# Fitting a minibinder to a peptidylprolyl isomerase

The binder covered a mixed surface on its target, a eukaryotic peptidylprolyl isomerase: a hydrophobic patch, several arginines and a glycine-rich loop. It was a 63-residue minibinder that met this surface with two helices and the loop between them.

Target sequence: MGVDIVNIKDGDGVNFPKVGDTVRIHYTGTLKSDGKQFDSSVTRNRPFETQIGVGNVIRGWDEGVPKLSLGQKAKLIISSDFGYGARGAGGGSIPPNADLVFEVELLAINGKGVA

Starting binder: SPEEDRELEAAMDLLEFLNTMEARAARRGGRGVSEREFRIMFRLGRIAHEFIDRKVRERRARQ

In silico complex, binder last:
């Protein structure tokens, strides 16, 4: 199935992450089945930094995040095979074969944030 | 406090590390991570989440 993107807030429309870029993201992840939150960088008040496009995150992020421009907020709706698959994750908070919804905000690309 | 901040930061570092490892394993269909390794990661993830959740609740209670 893959990843579907539903825009919430426009980004700058010009700066998009490339494969290998380091992105800084605030996210909130919920199970699609019941809306239960399994994780949020917002509640921890610490953005997540990662290299995108290189297999350090689930496939839904690697394919979805590069389609966001700097400052954009969107929902990534991710099928389980682009998520954590049959094994699940998060100490059981993400059960086997769970479809996921991530509300993400792209805060910076390679240390450059929204001005 | 600075001590609480360091502990919370360490727990968040651990959680992010485990999330990365879980994502990498998922991308490989589970290859490269034994059942024992996955069970350890699973347990550590629960511990990290519970610790972070408790510390966030404690901070809210002080406000």

All structures and binding changes described here were computed, and none was measured in the lab. Each mutant was made by swapping binder residues in the running best.

## Mutant 1

The swap was phenylalanine 42 to glutamine, in helix 2, where the ring had rested against target Gly91 and Gly92. The variant's predicted affinity rose above that of the starting design.

Gln42 touched target Ala89 and Gly91 and hydrogen-bonded to the backbone of Gly90 and Gly91. Binder Ser34 and Arg46 also gained hydrogen bonds, while Glu9 lost its salt bridge. Glycines leave their backbone exposed, which probably suited an amide better than a ring. This became the running best.

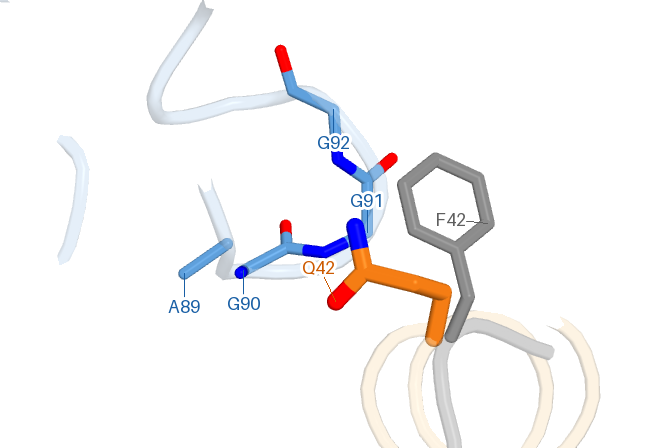
Phenylalanine 42 to glutamine beside target Ala89 to Gly92, with the old side chain gray, the new one orange and target residues blue. Each close-up shows one of several predicted models, with close polar atoms joined by dashes; the text follows the consensus of the predictions, so the two can differ.

## Mutant 2

Alanine 23 to glutamine came with glutamate 35 to tyrosine. Ala23, in helix 1, had sat against target Val57 and Ile58, and Glu35, in helix 2, had paired with target Arg87. This binder was predicted to engage the target far less tightly than the running best.

Gln23 reached target Tyr84 and the Ile58 backbone, but Tyr35 only grazed Arg87. Crowding of the hydrophobic patch, the lost salt bridge or both could have been responsible.

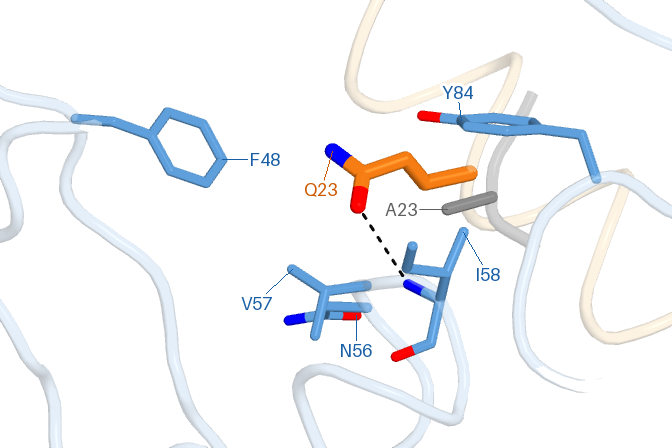
Alanine 23 to glutamine among target Val57, Ile58 and Tyr84.

## Mutant 3

Glutamate 22 to lysine reversed a helix 1 charge lying against target Ala89. The short version from the prediction: likely worse binding.

Lys22 still touched Ala89, so the contacts did not explain the drop. A positive charge may have been unwelcome on this arginine-rich surface.

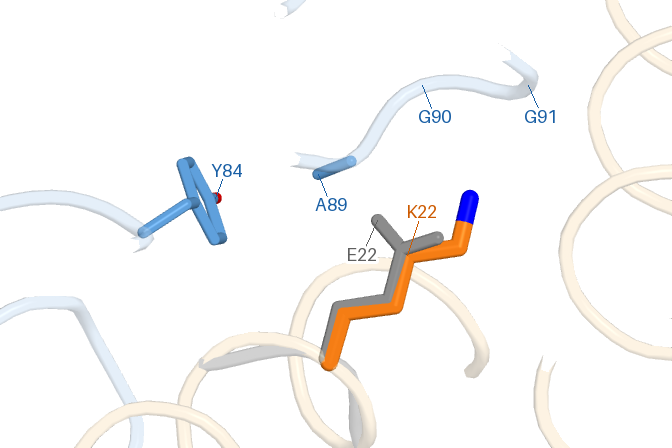
Glutamate 22 to lysine near target Tyr84 and Ala89.

## Mutant 4

Valine 33 to methionine changed a loop residue whose backbone hydrogen-bonded to target Arg87. The modelled outcome was a complex of about unchanged stability.

Met33 kept that bond, which presumably depended little on the side chain. Binder Glu9 regained its salt bridge without evident benefit, and the swap was not kept.

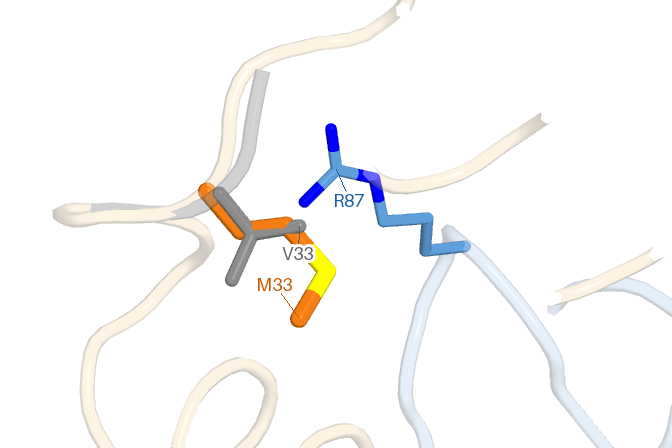
Valine 33 to methionine beside target Arg87.

## Mutant 5

Methionine 12 to aspartate was paired with phenylalanine 38 to tryptophan. Met12, in helix 1, had lain along target Arg44 and Arg46, and Phe38, in helix 2, against target Arg87. The model said the pair weakened the interface.

Asp12 formed a salt bridge with target Arg44, and Trp38 spread onto Gly88 and Ala89, while binder Thr20 lost touch with target Asn56. The added contacts apparently did not make up for the original fit, though neither swap could be blamed alone.

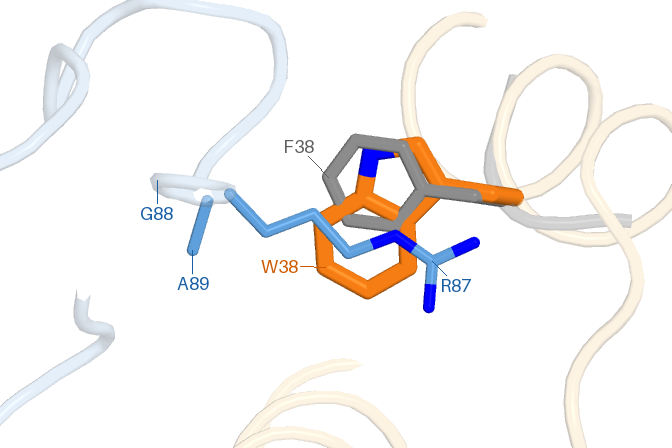
Phenylalanine 38 to tryptophan beside target Arg87, Gly88 and Ala89.

## Mutant 6

This mutant combined glutamate 9 to aspartate with phenylalanine 38 to glutamate. Glu9, in helix 1, had only brushed target Arg46, while Phe38 had leaned on target Arg87. Together the swaps were predicted to disfavor binding.

Each new acid paired with its arginine, but binder Val33, Ser34 and Glu35 lost their bonds to target Arg87. Glu38 may have disrupted an existing network by competing for that arginine.

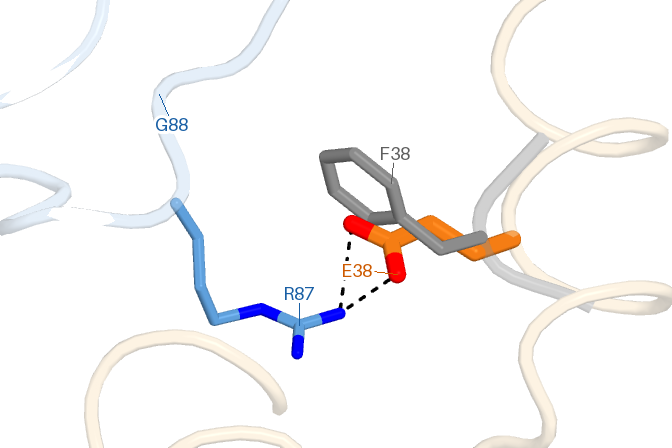
Phenylalanine 38 to glutamate beside target Arg87 and Gly88.

## Mutant 7

Glutamate 16 to tryptophan replaced a helix 1 residue that had paired with target Arg46 and touched Phe48. The variant's computed affinity sank below the running best.

Trp16 kept the Phe48 contact and hydrogen-bonded to the backbone of target Glu49. The salt bridge was gone, however, and that probably cost more than the ring returned.

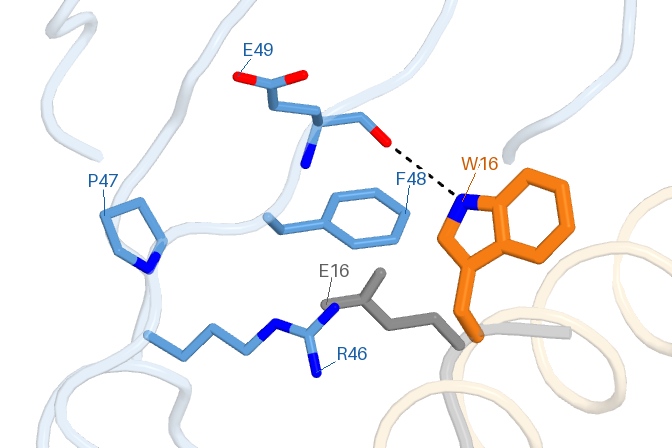
Glutamate 16 to tryptophan near target Arg46, Phe48 and Glu49.

## Mutant 8

Alanine 23 to tryptophan put the largest side chain where a methyl group had met target Val57 and Ile58. The binder bearing it was expected to hold the target far less tightly than the running best.

The model could not settle on a reliable arrangement, so no new contacts could be read. As with glutamine here, lack of room was a plausible cause.

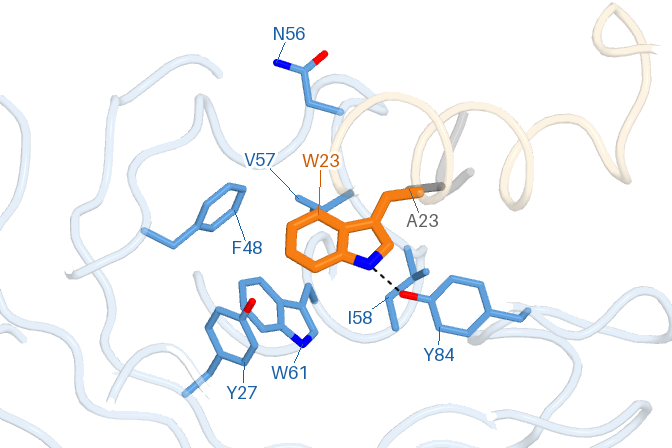
Alanine 23 to tryptophan with target Val57, Ile58, Trp61 and Tyr84.

## Mutant 9

Methionine 12 to leucine altered the side chain lying along target Arg44 and Arg46. In short, the prediction was worse binding.

Leu12 touched the same arginines and binder Glu9 regained its salt bridge, so the contacts gave no explanation. Perhaps flexible methionine followed the arginine stems better than a shorter, branched residue could.

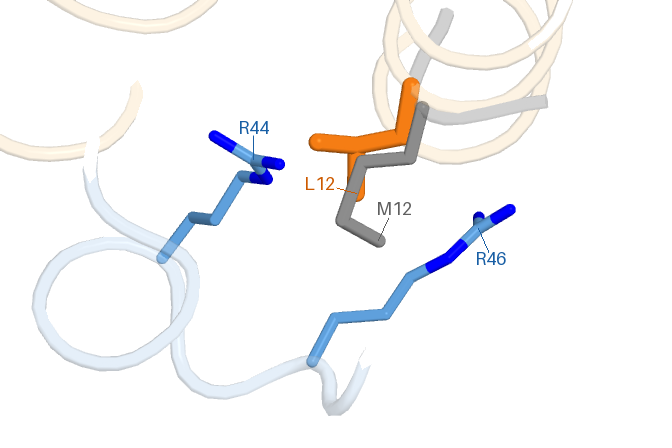
Methionine 12 to leucine beside target Arg44 and Arg46.

## Mutant 10

Threonine 20 to glutamine lengthened a helix 1 residue touching target Asn56. The computed outcome left the complex about as stable as before.

Gln20 met the same asparagine without adding a hydrogen bond, while contacts shifted around binder Arg24 and Arg27. Either polar residue seemed acceptable, and threonine stayed.

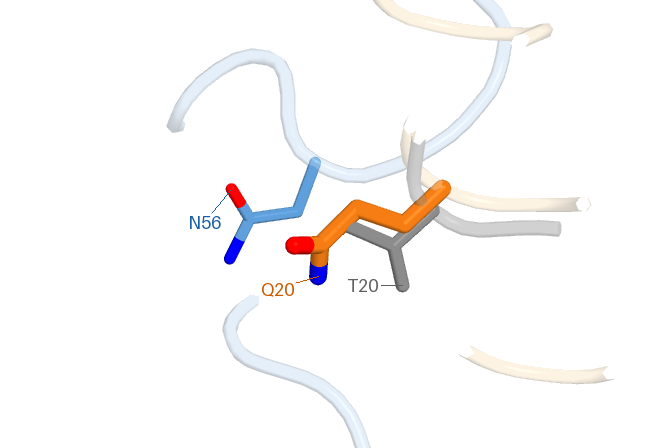
Threonine 20 to glutamine beside target Asn56.

## Mutant 11

Arginine 27 to histidine came late in helix 1. The arginine had touched target Ile58 and Arg59, paired with Asp62 and hydrogen-bonded to the Val57 backbone. According to the model, the swap strengthened the interface.

His27 kept the backbone bond and sat against target Gly55 and Arg59, giving up the salt bridge. It may have helped to retain that bond without a full positive charge beside Arg59. This became the running best.

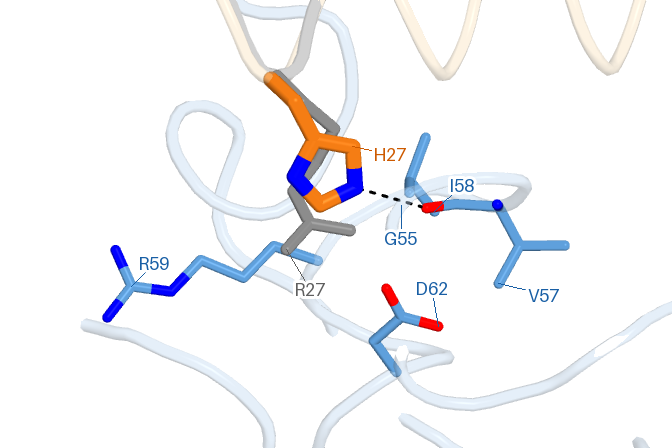
Arginine 27 to histidine among target Gly55, Val57, Arg59 and Asp62.

## Mutant 12

Glutamate 35 to methionine and phenylalanine 38 to tyrosine changed both the acid paired with target Arg87 and the ring against it. In the prediction, the pair disfavored binding.

Tyr38 hydrogen-bonded to the target backbone from Arg87 to Ala89, but Met35 hardly reached Arg87, and binder Gln42 lost a bond to target Gly92. The missing salt bridge was a reasonable suspect, although it was never tested alone.

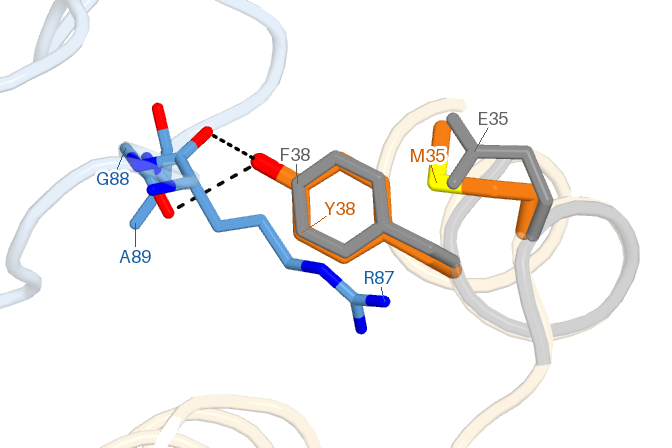
Phenylalanine 38 to tyrosine and glutamate 35 to methionine near target Arg87 to Ala89.

## Mutant 13

Arginine 24 to leucine changed a helix 1 residue hydrogen-bonded to target Asn56. Predicted affinity fell below the running best.

Leu24 only skimmed target Gly55 and Asn56. This polar edge probably called for a long hydrogen-bond donor.

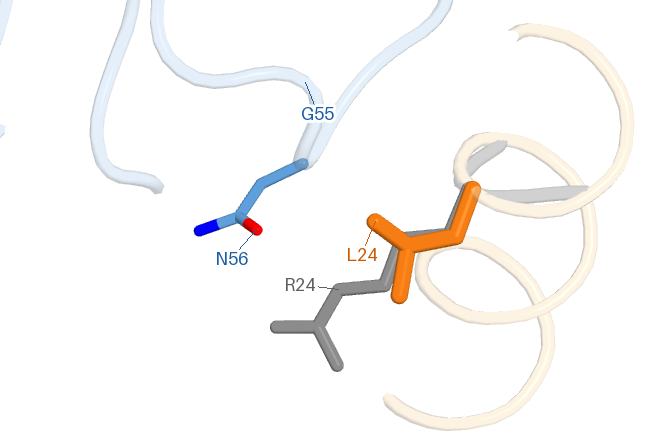
Arginine 24 to leucine near target Gly55 and Asn56.

## Mutant 14

Phenylalanine 38 to glutamate, now alone, replaced the ring resting on target Arg87. The modelled binder engaged the target less tightly than the running best.

Glu38 again formed a salt bridge, but the backbones of binder Gly30 and Val33 let go of Arg87, and Glu22 left target Tyr84. The ring may have held the arginine where the binder's loop could reach it.

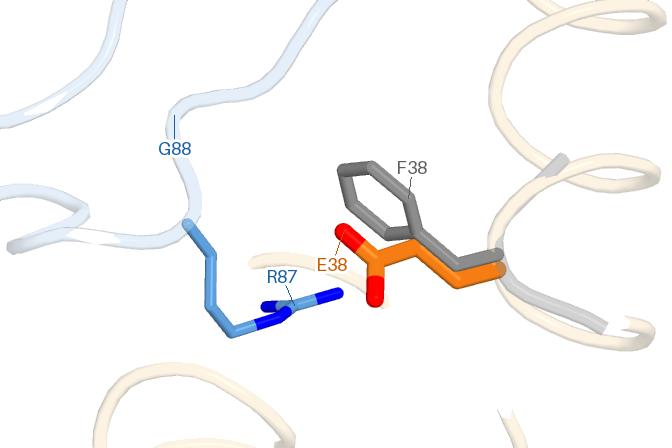
Phenylalanine 38 to glutamate with target Arg87 and Gly88.

## Mutant 15

Glutamate 22 to phenylalanine came with glycine 45 to tyrosine. In the running best, Glu22 touched target Tyr84 and Ala89 and hydrogen-bonded to the Gly90 backbone, while Gly45, in helix 2, had no consistent partner. The short version from the model: likely better binding.

Phe22 lay against target Tyr84 and Ala89, and Tyr45 covered Gly90 and Gly91. Binder His49 now hydrogen-bonded to target Asp39. Flat rings plausibly suited this exposed loop, though the credit could not be divided. Both swaps were carried forward.

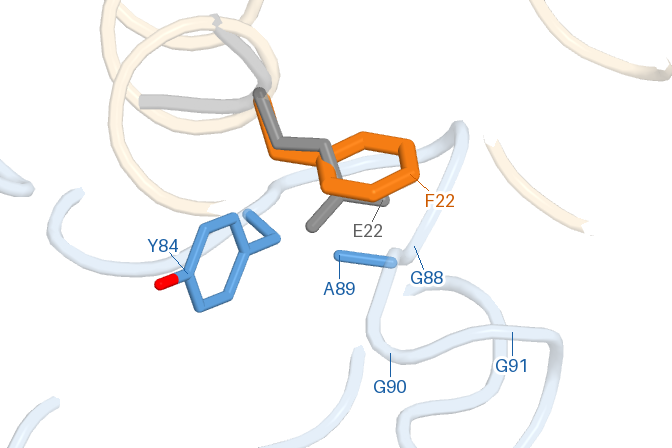
Glutamate 22 to phenylalanine near target Tyr84, Ala89 and Gly90.

## Mutant 16

Histidine 27 to phenylalanine replaced the ring that touched target Gly55 and Arg59 and bonded to the Val57 backbone. The model said this weakened the interface.

Phe27 added contact with target Ile58 but could not make the hydrogen bond, and binder Gln42 loosened its hold on the glycine-rich loop. The bond that arginine and histidine had both supplied probably mattered.

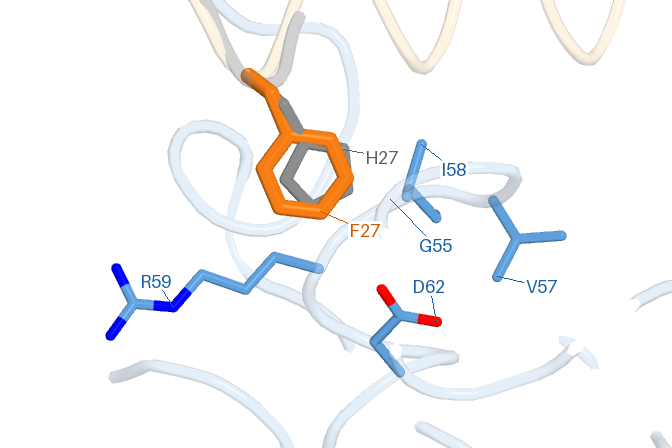
Histidine 27 to phenylalanine among target Gly55, Val57, Ile58 and Arg59.

## Mutant 17

Glutamate 16 to proline changed the acid that paired with target Arg46 and touched Phe48. This swap within the binding region was predicted to disfavor binding strongly.

Pro16 still met Phe48 but made no salt bridge. Proline also lacks a backbone NH and may have distorted helix 1, which would explain a larger drop than with tryptophan.

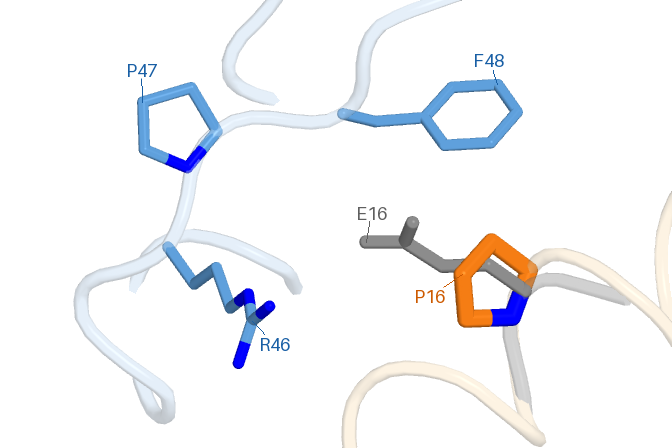
Glutamate 16 to proline near target Arg46, Pro47 and Phe48.

## The overall best and what the predictions favored

Mutant 15 was the overall best, with far better predicted binding than the start. It carried glutamate 22 to phenylalanine, arginine 27 to histidine, phenylalanine 42 to glutamine and glycine 45 to tyrosine.

Final binder: SPEEDRELEAAMDLLEFLNTMFARAAHRGGRGVSEREFRIMQRLYRIAHEFIDRKVRERRARQ

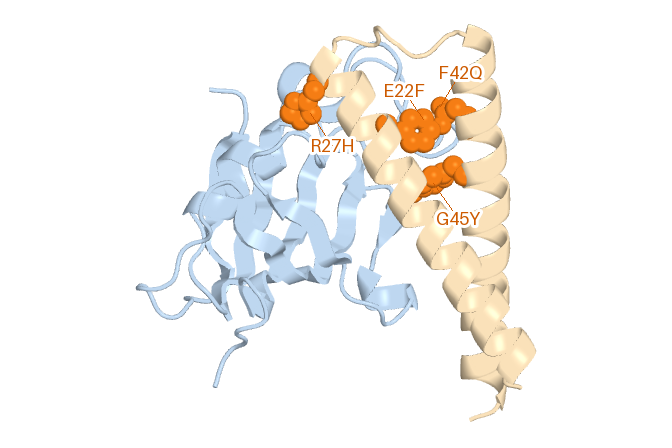
The whole final complex, with the target pale blue, the binder pale orange and side chains that differ from the start as orange spheres.

Along helix 1, the predictions favored flexible Met12 and acidic Glu16 beside target Arg46, and tiny Ala23 against target Val57 and Ile58. They also favored hydrogen-bond donors at binder positions 24 and 27, with arginine reaching target Asn56 and histidine the Val57 backbone.

At the target's glycine-rich loop, they favored the amide of Gln42 and, as a pair, the rings of Phe22 and Tyr45. Target Arg87 was best served by binder Phe38, Glu35 and the loop backbone together. Binder positions 20 and 33 tolerated the swaps tried.

The predictions argued against bulk at binder position 23, proline or tryptophan at 16, lysine at 22, an acid at 38 and nonpolar replacements at 24 or 27. A new salt bridge was no guarantee of better predicted binding, particularly when existing backbone hydrogen bonds were lost with it.